# Mutating a minibinder against a DUF1425 domain

A glycine sat in the middle of the binding site on the target, a DUF1425 domain-containing protein from Granulicella. Having no side chain, it left room for a partner to lie close against its strand. The structures and effects on binding described here are a prediction model's presumably reasonable guesses, not measurements.

Target sequence: MNRMRLLAGAGVVMVLAGVSGCRSPYVQADVKNASGATVNLVEVDYPSASFGVQSLAPGAEFHYRFKILGEGETQILWTDAAEKQHTVKGPSLHEGLQGPLMVTITGATATWETQLH

Starting binder: DPSFEEKLKNIPFHFPGDRKEMREIMIKMRKILKKLQNEEALEEFAEVLKEGDEEEMKKLLKKLEKELKAQ

This is the structural model for those sequences.
Amino acid sequence: MNRMRLLAGAGVVMVLAGVSGCRSPYVQADVKNASGATVNLVEVDYPSASFGVQSLAPGAEFHYRFKILGEGETQILWTDAAEKQHTVKGPSLHEGLQGPLMVTITGATATWETQLH
Amino acid sequence: DPSFEEKLKNIPFHFPGDRKEMREIMIKMRKILKKLQNEEALEEFAEVLKEGDEEEMKKLLKKLEKELKAQ
């Protein structure tokens, strides 16, 4: 039993072979709400722009793709049901990175996971 | 009729420019829209946010403020 359930559970012969043919020119972003309550004004900032959604129900997620122009830090902002704004810094990005990026709102904070190349 | 808050769910937005100012404008519009309960205004809001045009957002905010005052 290990804190690496997402990775070790995959074990992972990795059906990675299943995606081996294609590199997208984009970051494929996923934003998930695992906080147990609706969050509002969910915004992801990246070096060249921002994207988001007005409201995200518990357990819901939304997807977005972008190209990185320039370089800099990321962050996610959201407002909880008590109208408190939260901000969590994510990874620094540089131009040309591509691949999956996931951020999960877990309550008063969020976690970032990336497989950018 | 679905509630107004439910209609706000999953409306996307994009800020190519001054994200701090654009977020402030968006928050103000959201508050007014909640009071107005006007589906046409909500559709305009969604369209303007999708484009991410700061000038159009400012114009819409002024329009919404005027509509709220007229109620």
């Amino acid at each position: 039993m290990n804190r690496m359930r997402l990775l070790a559970g995959a074990g992972v012969v990795m059906v990675l072979a299943g995606v081996s043919g294609c590199r997208s020119p984009y970051v494929q972003a996923d934003v998930k709400n695992a906080s147990g309550a609706t969050v509002n004004l969910v915004e992801v900032d990246y070096p060249s722009a921002s994207f988001g959604v007005q409201s995200l129900a518990p357990g819901a997620e939304f997807h977005y793709r972008f190209k990185i122009l320039g370089e800099g830090e990321t962050q996610i902002l959201w407002t909880d049901a008590a109208e408190k704004q939260h901000t969590v810094k994510g990874p620094s990005l540089h131009e040309g990175l591509q691949g999956p990026l996931m951020v999960t709102i877990t309550g008063a904070t969020a976690t970032w996971e990336t497989q950018l190349h | 009729d679905p509630s107004f808050e439910e209609k706000l769910k999953n409306i996307p937005f994009h800020f190519p420019g001054d994200r701090k100012e654009m977020r402030e404008i968006m928050i103000k519009m959201r508050k007014i829209l909640k009071k107005l309960q006007n589906e046409e205004a909500l559709e305009e809001f969604a369209e303007v946010l999708k484009e991410g045009d700061e000038e159009e957002m400012k114009k819409l905010l002024k329009k919404l403020e005027k509509e709220l005052k007229a109620q």

That glycine, Gly52, and the target's Ser50 paired through their backbones with a short binder strand, while the binder's second helix lay alongside. Each trial mutated the template, meaning the best binder so far, and its mutations were carried forward only where stated.

## Trial 1: Phe13 to His, Phe15 to Trp

On the binder strand, Phe13 had rested against the target's Val42, Glu43, Phe51, Gly52 and Val53, and Phe15 against its Glu43 and Ser50. In the presence of His13 and Trp15, predicted binding appeared greatly diminished. Backbone pairing survived, but His13 reached only target Gly52 and Val53, and Trp15 traded its packing for hydrogen bonding to Ser50. Lost nonpolar contact was the likely cost.

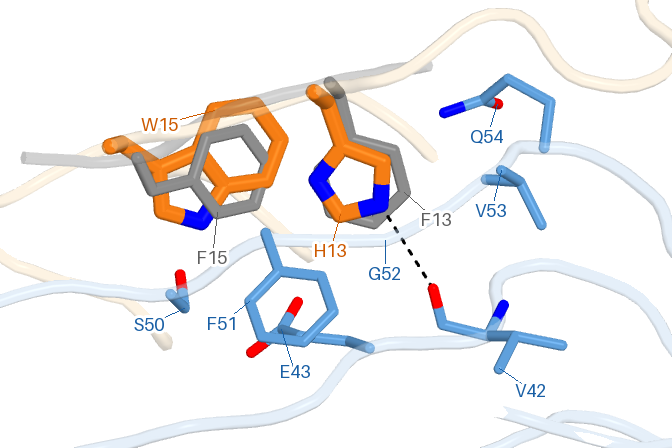
Phe13 to His and Phe15 to Trp, with old side chains gray, new ones orange, and target residues including Glu43, Ser50 and Gly52 blue. Each close-up shows one of several predicted models, with close polar atoms joined by dashes; the description keeps to bonds found in a majority of the models.

## Trial 2: Arg30 to Ser, Asp53 to Lys

Arg30, on the second helix, had lain against target Leu41 and hydrogen-bonded to Gln54; loop residue Asp53 had no lasting contact. Under these mutations, predicted binding was far worse. Ser30 still bonded to Gln54 but left Leu41, probably being too short to serve both.

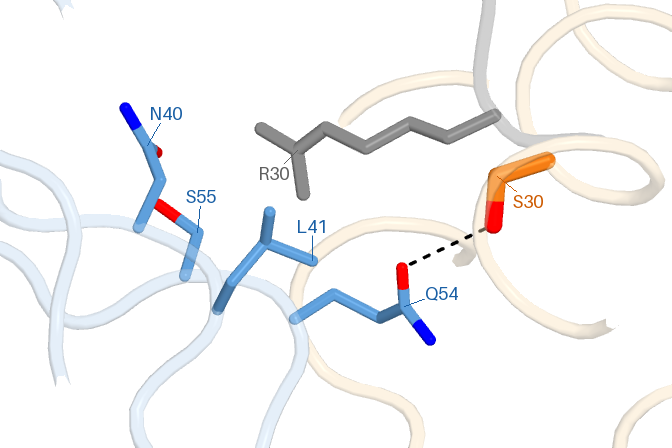
Arg30 to Ser beside target Leu41 and Gln54.

## Trial 3: Arg23 to Gln, Arg30 to Lys

Arg23, also on the second helix, had formed a salt bridge with target Glu43, bonded to the Leu41 backbone and touched Leu77. Arg30 had spanned target Leu41 and Gln54. Following both mutations, the modelled complex was far less stable. The binder could not be placed reliably. Arginine's broad hydrogen-bonding tip may have been missed at either position.

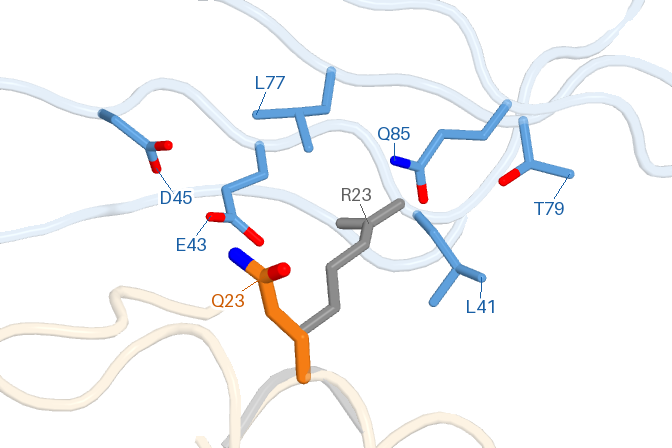
Arg23 to Gln, laid onto the template's pose, near target Leu41, Glu43 and Leu77.

## Trial 4: Ile27 to Val, Ala46 to Gly

Ile27, on the second helix, had touched target Leu41, while Ala46, on the third, had no steady target contact. The variant's predicted grip was tighter than before, and it became the template. Val27 still met Leu41, and the backbone bond to target Ser55 passed from binder Asn10 to Lys9. Smaller side chains may have let the binder resettle, though the contacts did not clearly explain the gain.

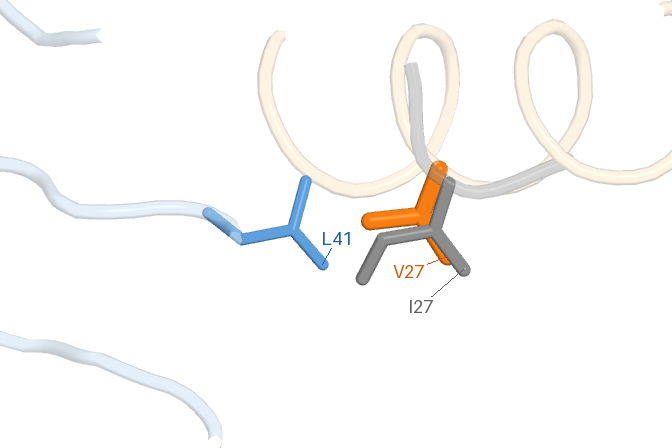
Ile27 to Val beside target Leu41.

## Trial 5: Ile11 to Glu, Phe13 to Met, Arg23 to Ala, Arg30 to Lys

Loop residue Ile11 had paired with target Gln54, Phe13 had covered Gly52, and the arginines had engaged the target's Leu41, Glu43 and Gln54. In the presence of these mutations, computed binding appeared sharply diminished. No dependable pose emerged, plausibly because an aromatic ring and a salt bridge were removed together.

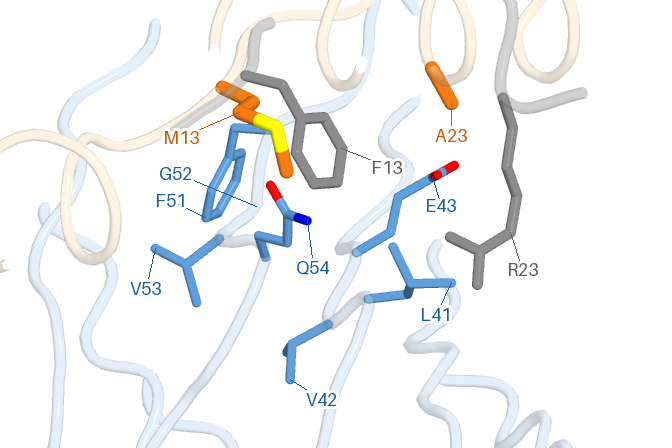
Phe13 to Met and Arg23 to Ala near target Leu41, Glu43 and Gly52.

## Trial 6: Ile25 to Val, Arg30 to Ala, Gln37 to Glu, Glu56 to Ala

Of these, only Arg30 had steadily touched the target, at Leu41 and Gln54. Under this set, modelled binding was much worse. Ala30 merely grazed Gln54, which also lost its contacts with binder Ile11. Truncating the arginine was the likeliest cause, although it was not tested alone.

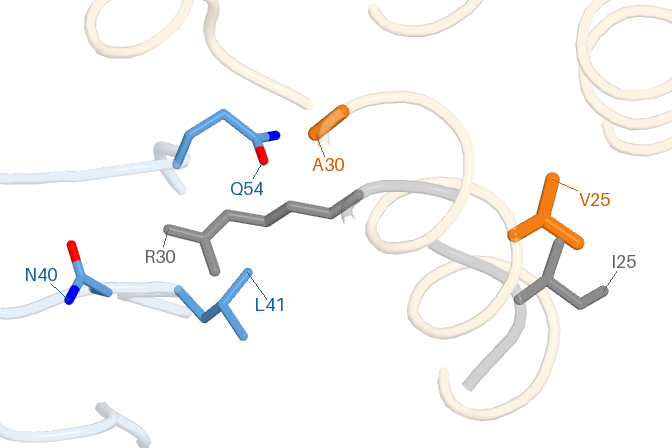
Arg30 to Ala and Ile25 to Val, with target Asn40, Leu41 and Gln54.

## Trial 7: Ile11 to Asn, Phe15 to Val, Arg30 to His, Phe45 to Ile

Ile11, Arg30 and the third helix's Phe45 had surrounded target Gln54, while Phe15 had covered target Glu43 and Ser50. Following the mutations, the predicted complex was much less stable. Asn11 kept hold of Gln54, but His30 turned to target Asn40 and Leu41, and Ile45 hardly reached Gln54. Val15 lost the backbone bond to Ser50. Loosening at both ends of the paired strand probably added up.

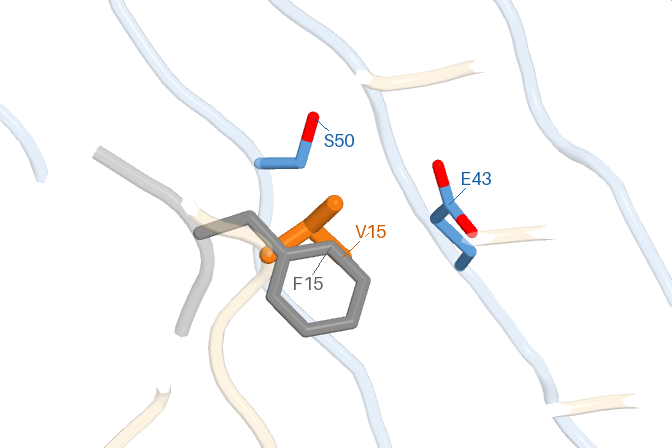
Phe15 to Val beside target Glu43 and Ser50.

## Trial 8: Pro2 to Met, Glu21 to Lys, Asp53 to Lys, Lys63 to Glu

None of these loop and helix residues had made lasting contact with the target. The variant's computed grip was tighter than before, making it the new template. The replacements also stayed off the interface, although binder His14 now touched target Ala49. A more positive binder might suit this acidic site, but direct contacts offered little explanation.

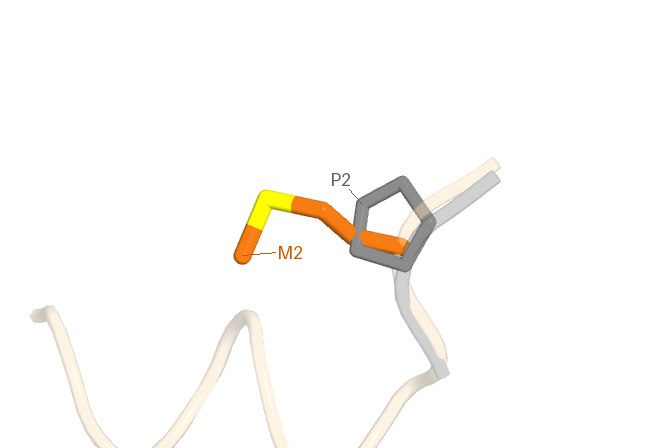
Pro2 to Met, with no target residue close enough to draw.

## Trial 9: Lys9 to Glu, Phe15 to Pro, Pro16 to Val, Leu49 to Ala

Lys9, on the first helix, had paired with target Ser55, and Phe15 with target Ser50. Pro16 had brushed the target's Ser48 and Ala49, and Leu49 its Gln54. In the presence of these mutations, predicted binding appeared diminished. The binder shifted, and although Pro15 still lay against the target strand, backbone pairing with Ser50, Gln54 and Ser55 was lost. Proline lacks an amide hydrogen and pairs poorly in strands, which may have contributed.

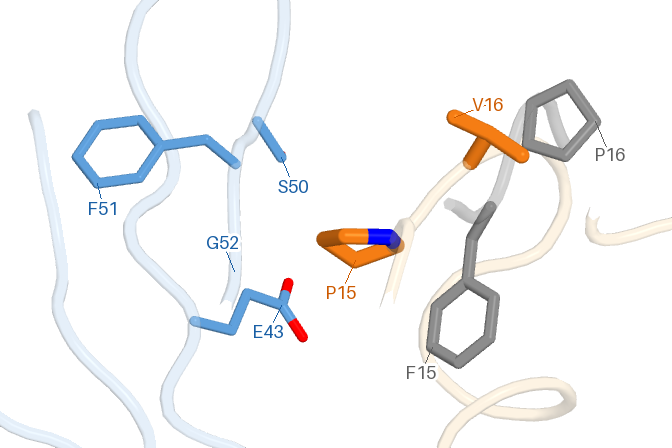
Phe15 to Pro and Pro16 to Val near target Glu43 and Ser50, with the old binder laid onto the new pose.

## Trial 10: Lys9 to Trp, Phe15 to Ile, Pro16 to Lys, Glu47 to Asn

Lys9 had held target Ser55, Phe15 had covered Glu43 and Ser50, and Pro16 had skimmed Ser48 and Ala49; binder Glu47 lay off the interface. Under these mutations, computed binding was far worse. Trp9 and Ile15 kept the same partners, but Lys16 made no steady contact, and binder His14 and Val27 left target Ala49 and Leu41, respectively. These modest changes did not explain so large a drop.

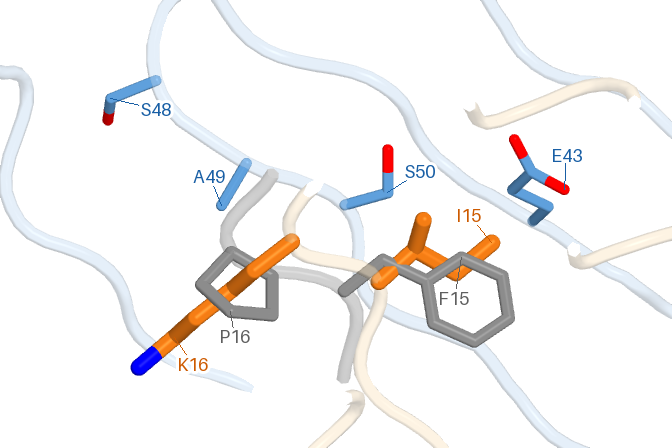
Phe15 to Ile and Pro16 to Lys near target Glu43, Ser48, Ala49 and Ser50.

## Trial 11: Pro12 to Ala, Arg19 to Lys, Arg30 to Ile, Gln37 to Gly

Arg19, on the second helix, had formed a salt bridge with target Asp45 and hydrogen bonds with Tyr46, Ala49 and Ser50. Pro12 had touched target Phe62, Arg30 had spanned Leu41 and Gln54, and binder Gln37 had no steady partner. Following the mutations, the modelled complex was far less stable. Lys19 kept the bonds to Tyr46 and Ala49 but not the salt bridge, Ala12 left Phe62, and Ile30 only leaned on Gln54. Positive charge alone apparently could not reproduce Arg19's network, though any of these losses may have mattered.

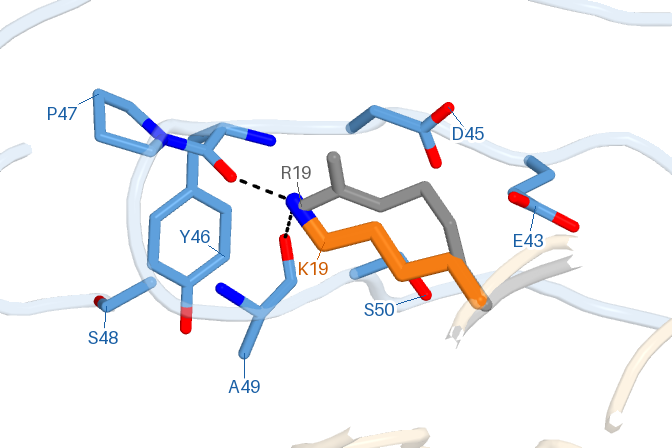
Arg19 to Lys near target Asp45, Tyr46, Ala49 and Ser50.

## Trial 12: Lys9 to Leu, Phe15 to Tyr

Lys9 had contacted target Ser55, and Phe15 target Glu43 and Ser50. The variant's predicted grip was looser than before. Both replacements kept those contacts and Tyr15 added a hydrogen bond to Glu43, while binder Ile11 stopped packing against target Gln54. The new bond may not have repaid the cost of taking a hydroxyl out of water.

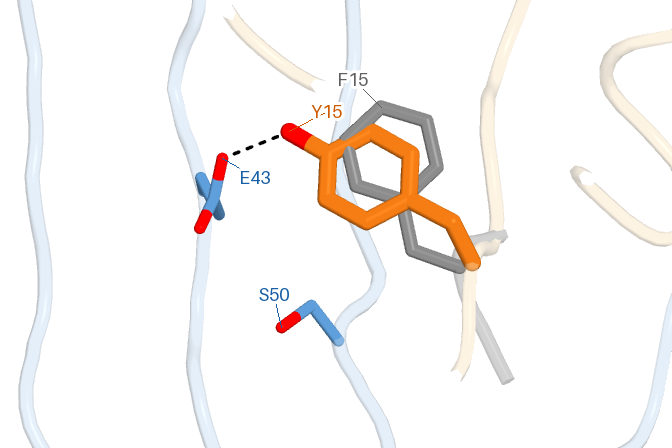
Phe15 to Tyr beside target Glu43 and Ser50.

## Trial 13: Leu8 to Arg, Phe13 to Tyr, Arg19 to Glu, Arg23 to Tyr

Leu8 had grazed target Gln54, Phe13 had covered Gly52, and the arginines had formed salt bridges with target Asp45 and Glu43. In the presence of these mutations, modelled binding appeared greatly diminished. The binder found no convincing placement. Removing both salt bridges and setting a carboxylate near Asp45 probably spoiled the charge match.

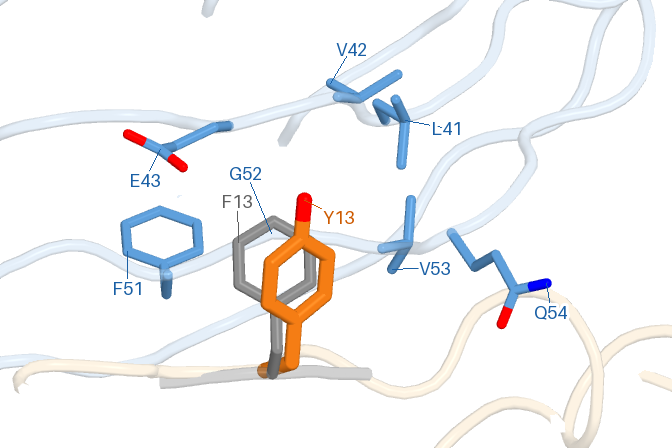
Phe13 to Tyr near target Glu43, Phe51, Gly52 and Val53.

## Trial 14: Leu8 to Tyr, Lys9 to Thr, Ile11 to His, Phe13 to Ser

Lys9, Ile11 and Phe13 had paired with target Ser55, Gln54 and Gly52, respectively, and Leu8 had just reached Gln54. Under these mutations, predicted binding was much worse. The pose moved, leaving Tyr8, Thr9 and His11 with glancing contacts and Ser13 with only its backbone bond. Losing the ring along with the neighbouring pairing likely unseated the strand.

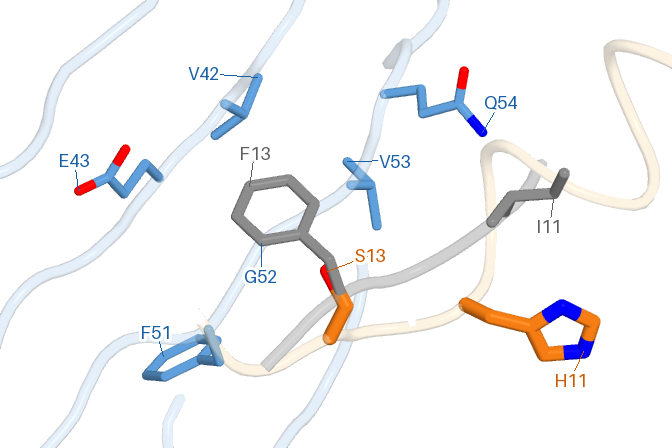
Phe13 to Ser and Ile11 to His near target Gly52, Val53 and Gln54.

## Trial 15: Asn10 to Trp, Phe13 to Asp

Asn10 had only brushed target Val53, whereas Phe13 had nestled among the target's Glu43, Phe51, Gly52 and Val53. Following these mutations, the computed complex was far less stable. No trustworthy pose remained. Aspartate would put a negative charge on a largely nonpolar patch beside Glu43, a likely cause, though the bulky Trp10 could have contributed.

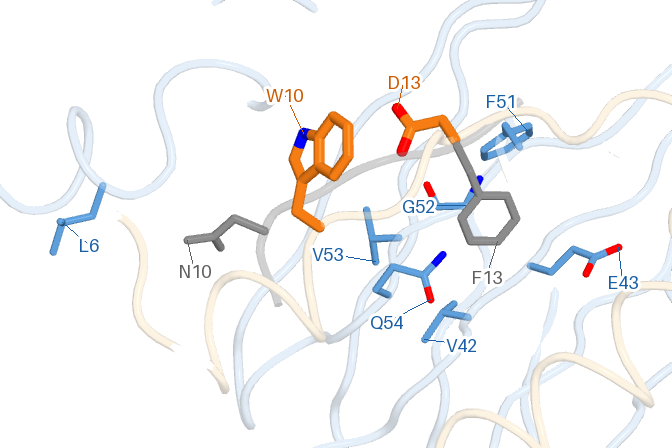
Phe13 to Asp and Asn10 to Trp near target Glu43, Gly52 and Val53.

## Trial 16: Phe13 to Leu, Pro16 to Ala

Phe13 had filled the patch over target Gly52, and Pro16 had lightly touched target Ser48 and Ala49. The variant's modelled grip was much looser than before. Leu13 kept the target's Phe51 and Gly52 but missed Glu43 and Val53, and Ala16 made no lasting contact. Hydrophobicity alone seemed insufficient where a broad, flat ring had lain.

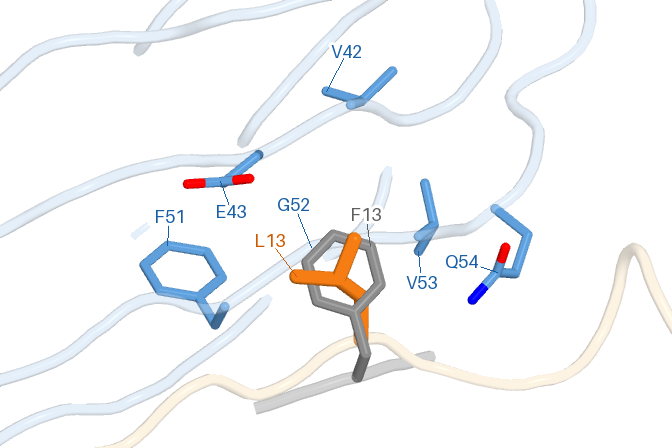
Phe13 to Leu near target Glu43, Phe51, Gly52 and Val53.

## Trial 17: Asp1 to Gln, Asn10 to Gln, Glu24 to Lys, Glu44 to Ala

Asn10 had skimmed target Val53, and the acidic residues had no steady target partners. In the presence of these mutations, predicted binding appeared enhanced, and the variant became the template. Gln10 also only skimmed Val53, so contacts did not explain the gain. Shedding negative charge may have eased repulsion from target Glu43 and Asp45.

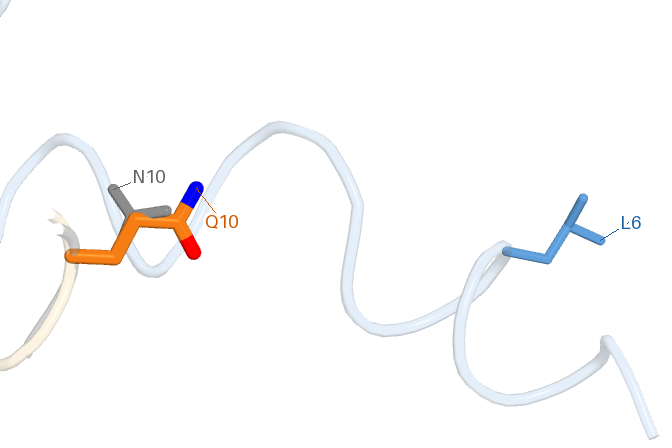
Asn10 to Gln near target Leu6.

## Trial 18: Pro12 to Gly, Arg30 to Ile, Phe45 to Tyr, Lys69 to Glu

Pro12 had touched the target's Phe62, Arg30 its Leu41 and Gln54, and Phe45 its Gln54; Lys69 lay off the interface. Under these mutations, computed binding was far worse. Gly12 left Phe62 and Ile30 only rested against Gln54, to which Tyr45 now hydrogen-bonded. That bond apparently could not offset the missing arginine and a more flexible strand.

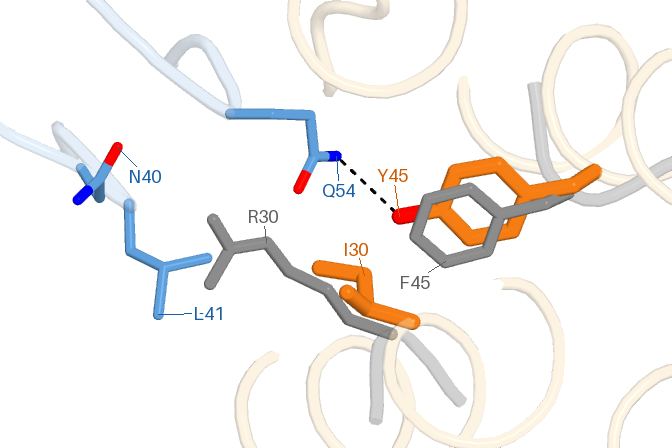
Arg30 to Ile and Phe45 to Tyr near target Asn40, Leu41 and Gln54.

## Trial 19: Arg30 to Ser, Lys69 to Ala

Arg30 had linked target Leu41 and Gln54, while Lys69, on the fourth helix, had no steady contact. Following both mutations, the predicted complex was much less stable. As in trial 2, Ser30 bonded to Gln54 but missed Leu41, and binder Ile11 lost packing against Gln54. The repeat with a different companion mutation pointed to the loss of arginine's reach.

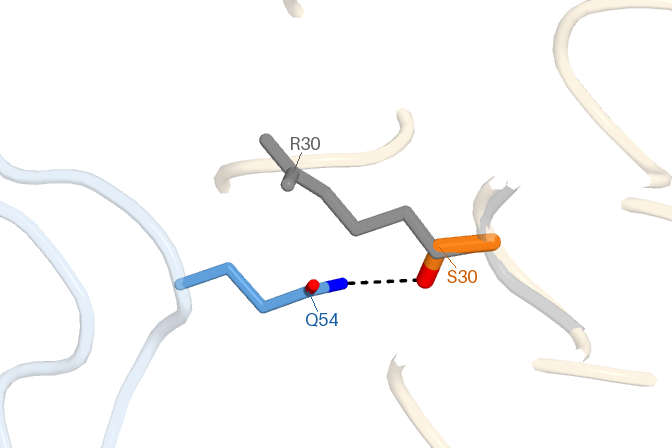
Arg30 to Ser beside target Gln54, with the old binder laid onto the new pose.

## The resulting design

The best design came from trial 17 and also carried the mutations of trials 4 and 8. It was predicted to bind far better than the starting binder, with a confidently modelled interface.

Final binder: QMSFEEKLKQIPFHFPGDRKKMRKIMVKMRKILKKLQNEEALEAFGEVLKEGKEEEMKKLLKELEKELKAQ

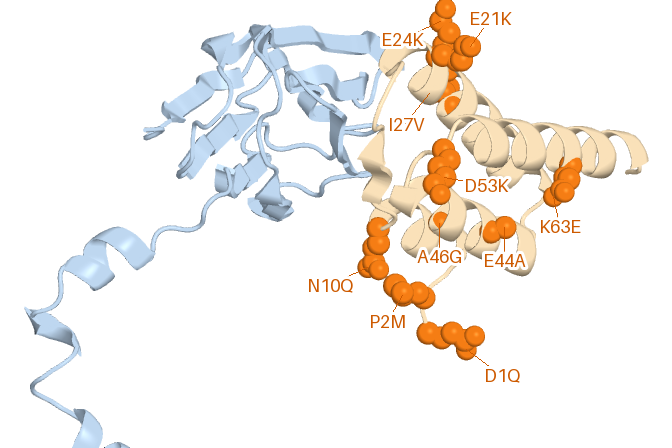
The whole final complex, with the target pale blue, the binder pale orange and side chains that differ from the start as orange spheres.

## What this target wants from a binder

The predictions favored backbone pairing of binder positions 9, 11, 13 and 15 with target Ser55, Gln54, Gly52 and Ser50. They preferred phenylalanine at 13, over Gly52, and at 15, against target Glu43 and Ser50. On the second helix they favored arginines: Arg19 for target Asp45 and nearby backbone, Arg23 for target Glu43, and Arg30 to span target Leu41 and Gln54. Binder Pro12, Val27 and Phe45 added nonpolar contact with target Phe62, Leu41 and Gln54, respectively.

The changes to avoid were replacements of Phe13, Phe15 or those arginines. Every variant containing one fared worse in the predictions, even with similar side chains, although none was tested alone. The predicted gains left that core intact and came with slightly smaller side chains or a less negative surface outside it.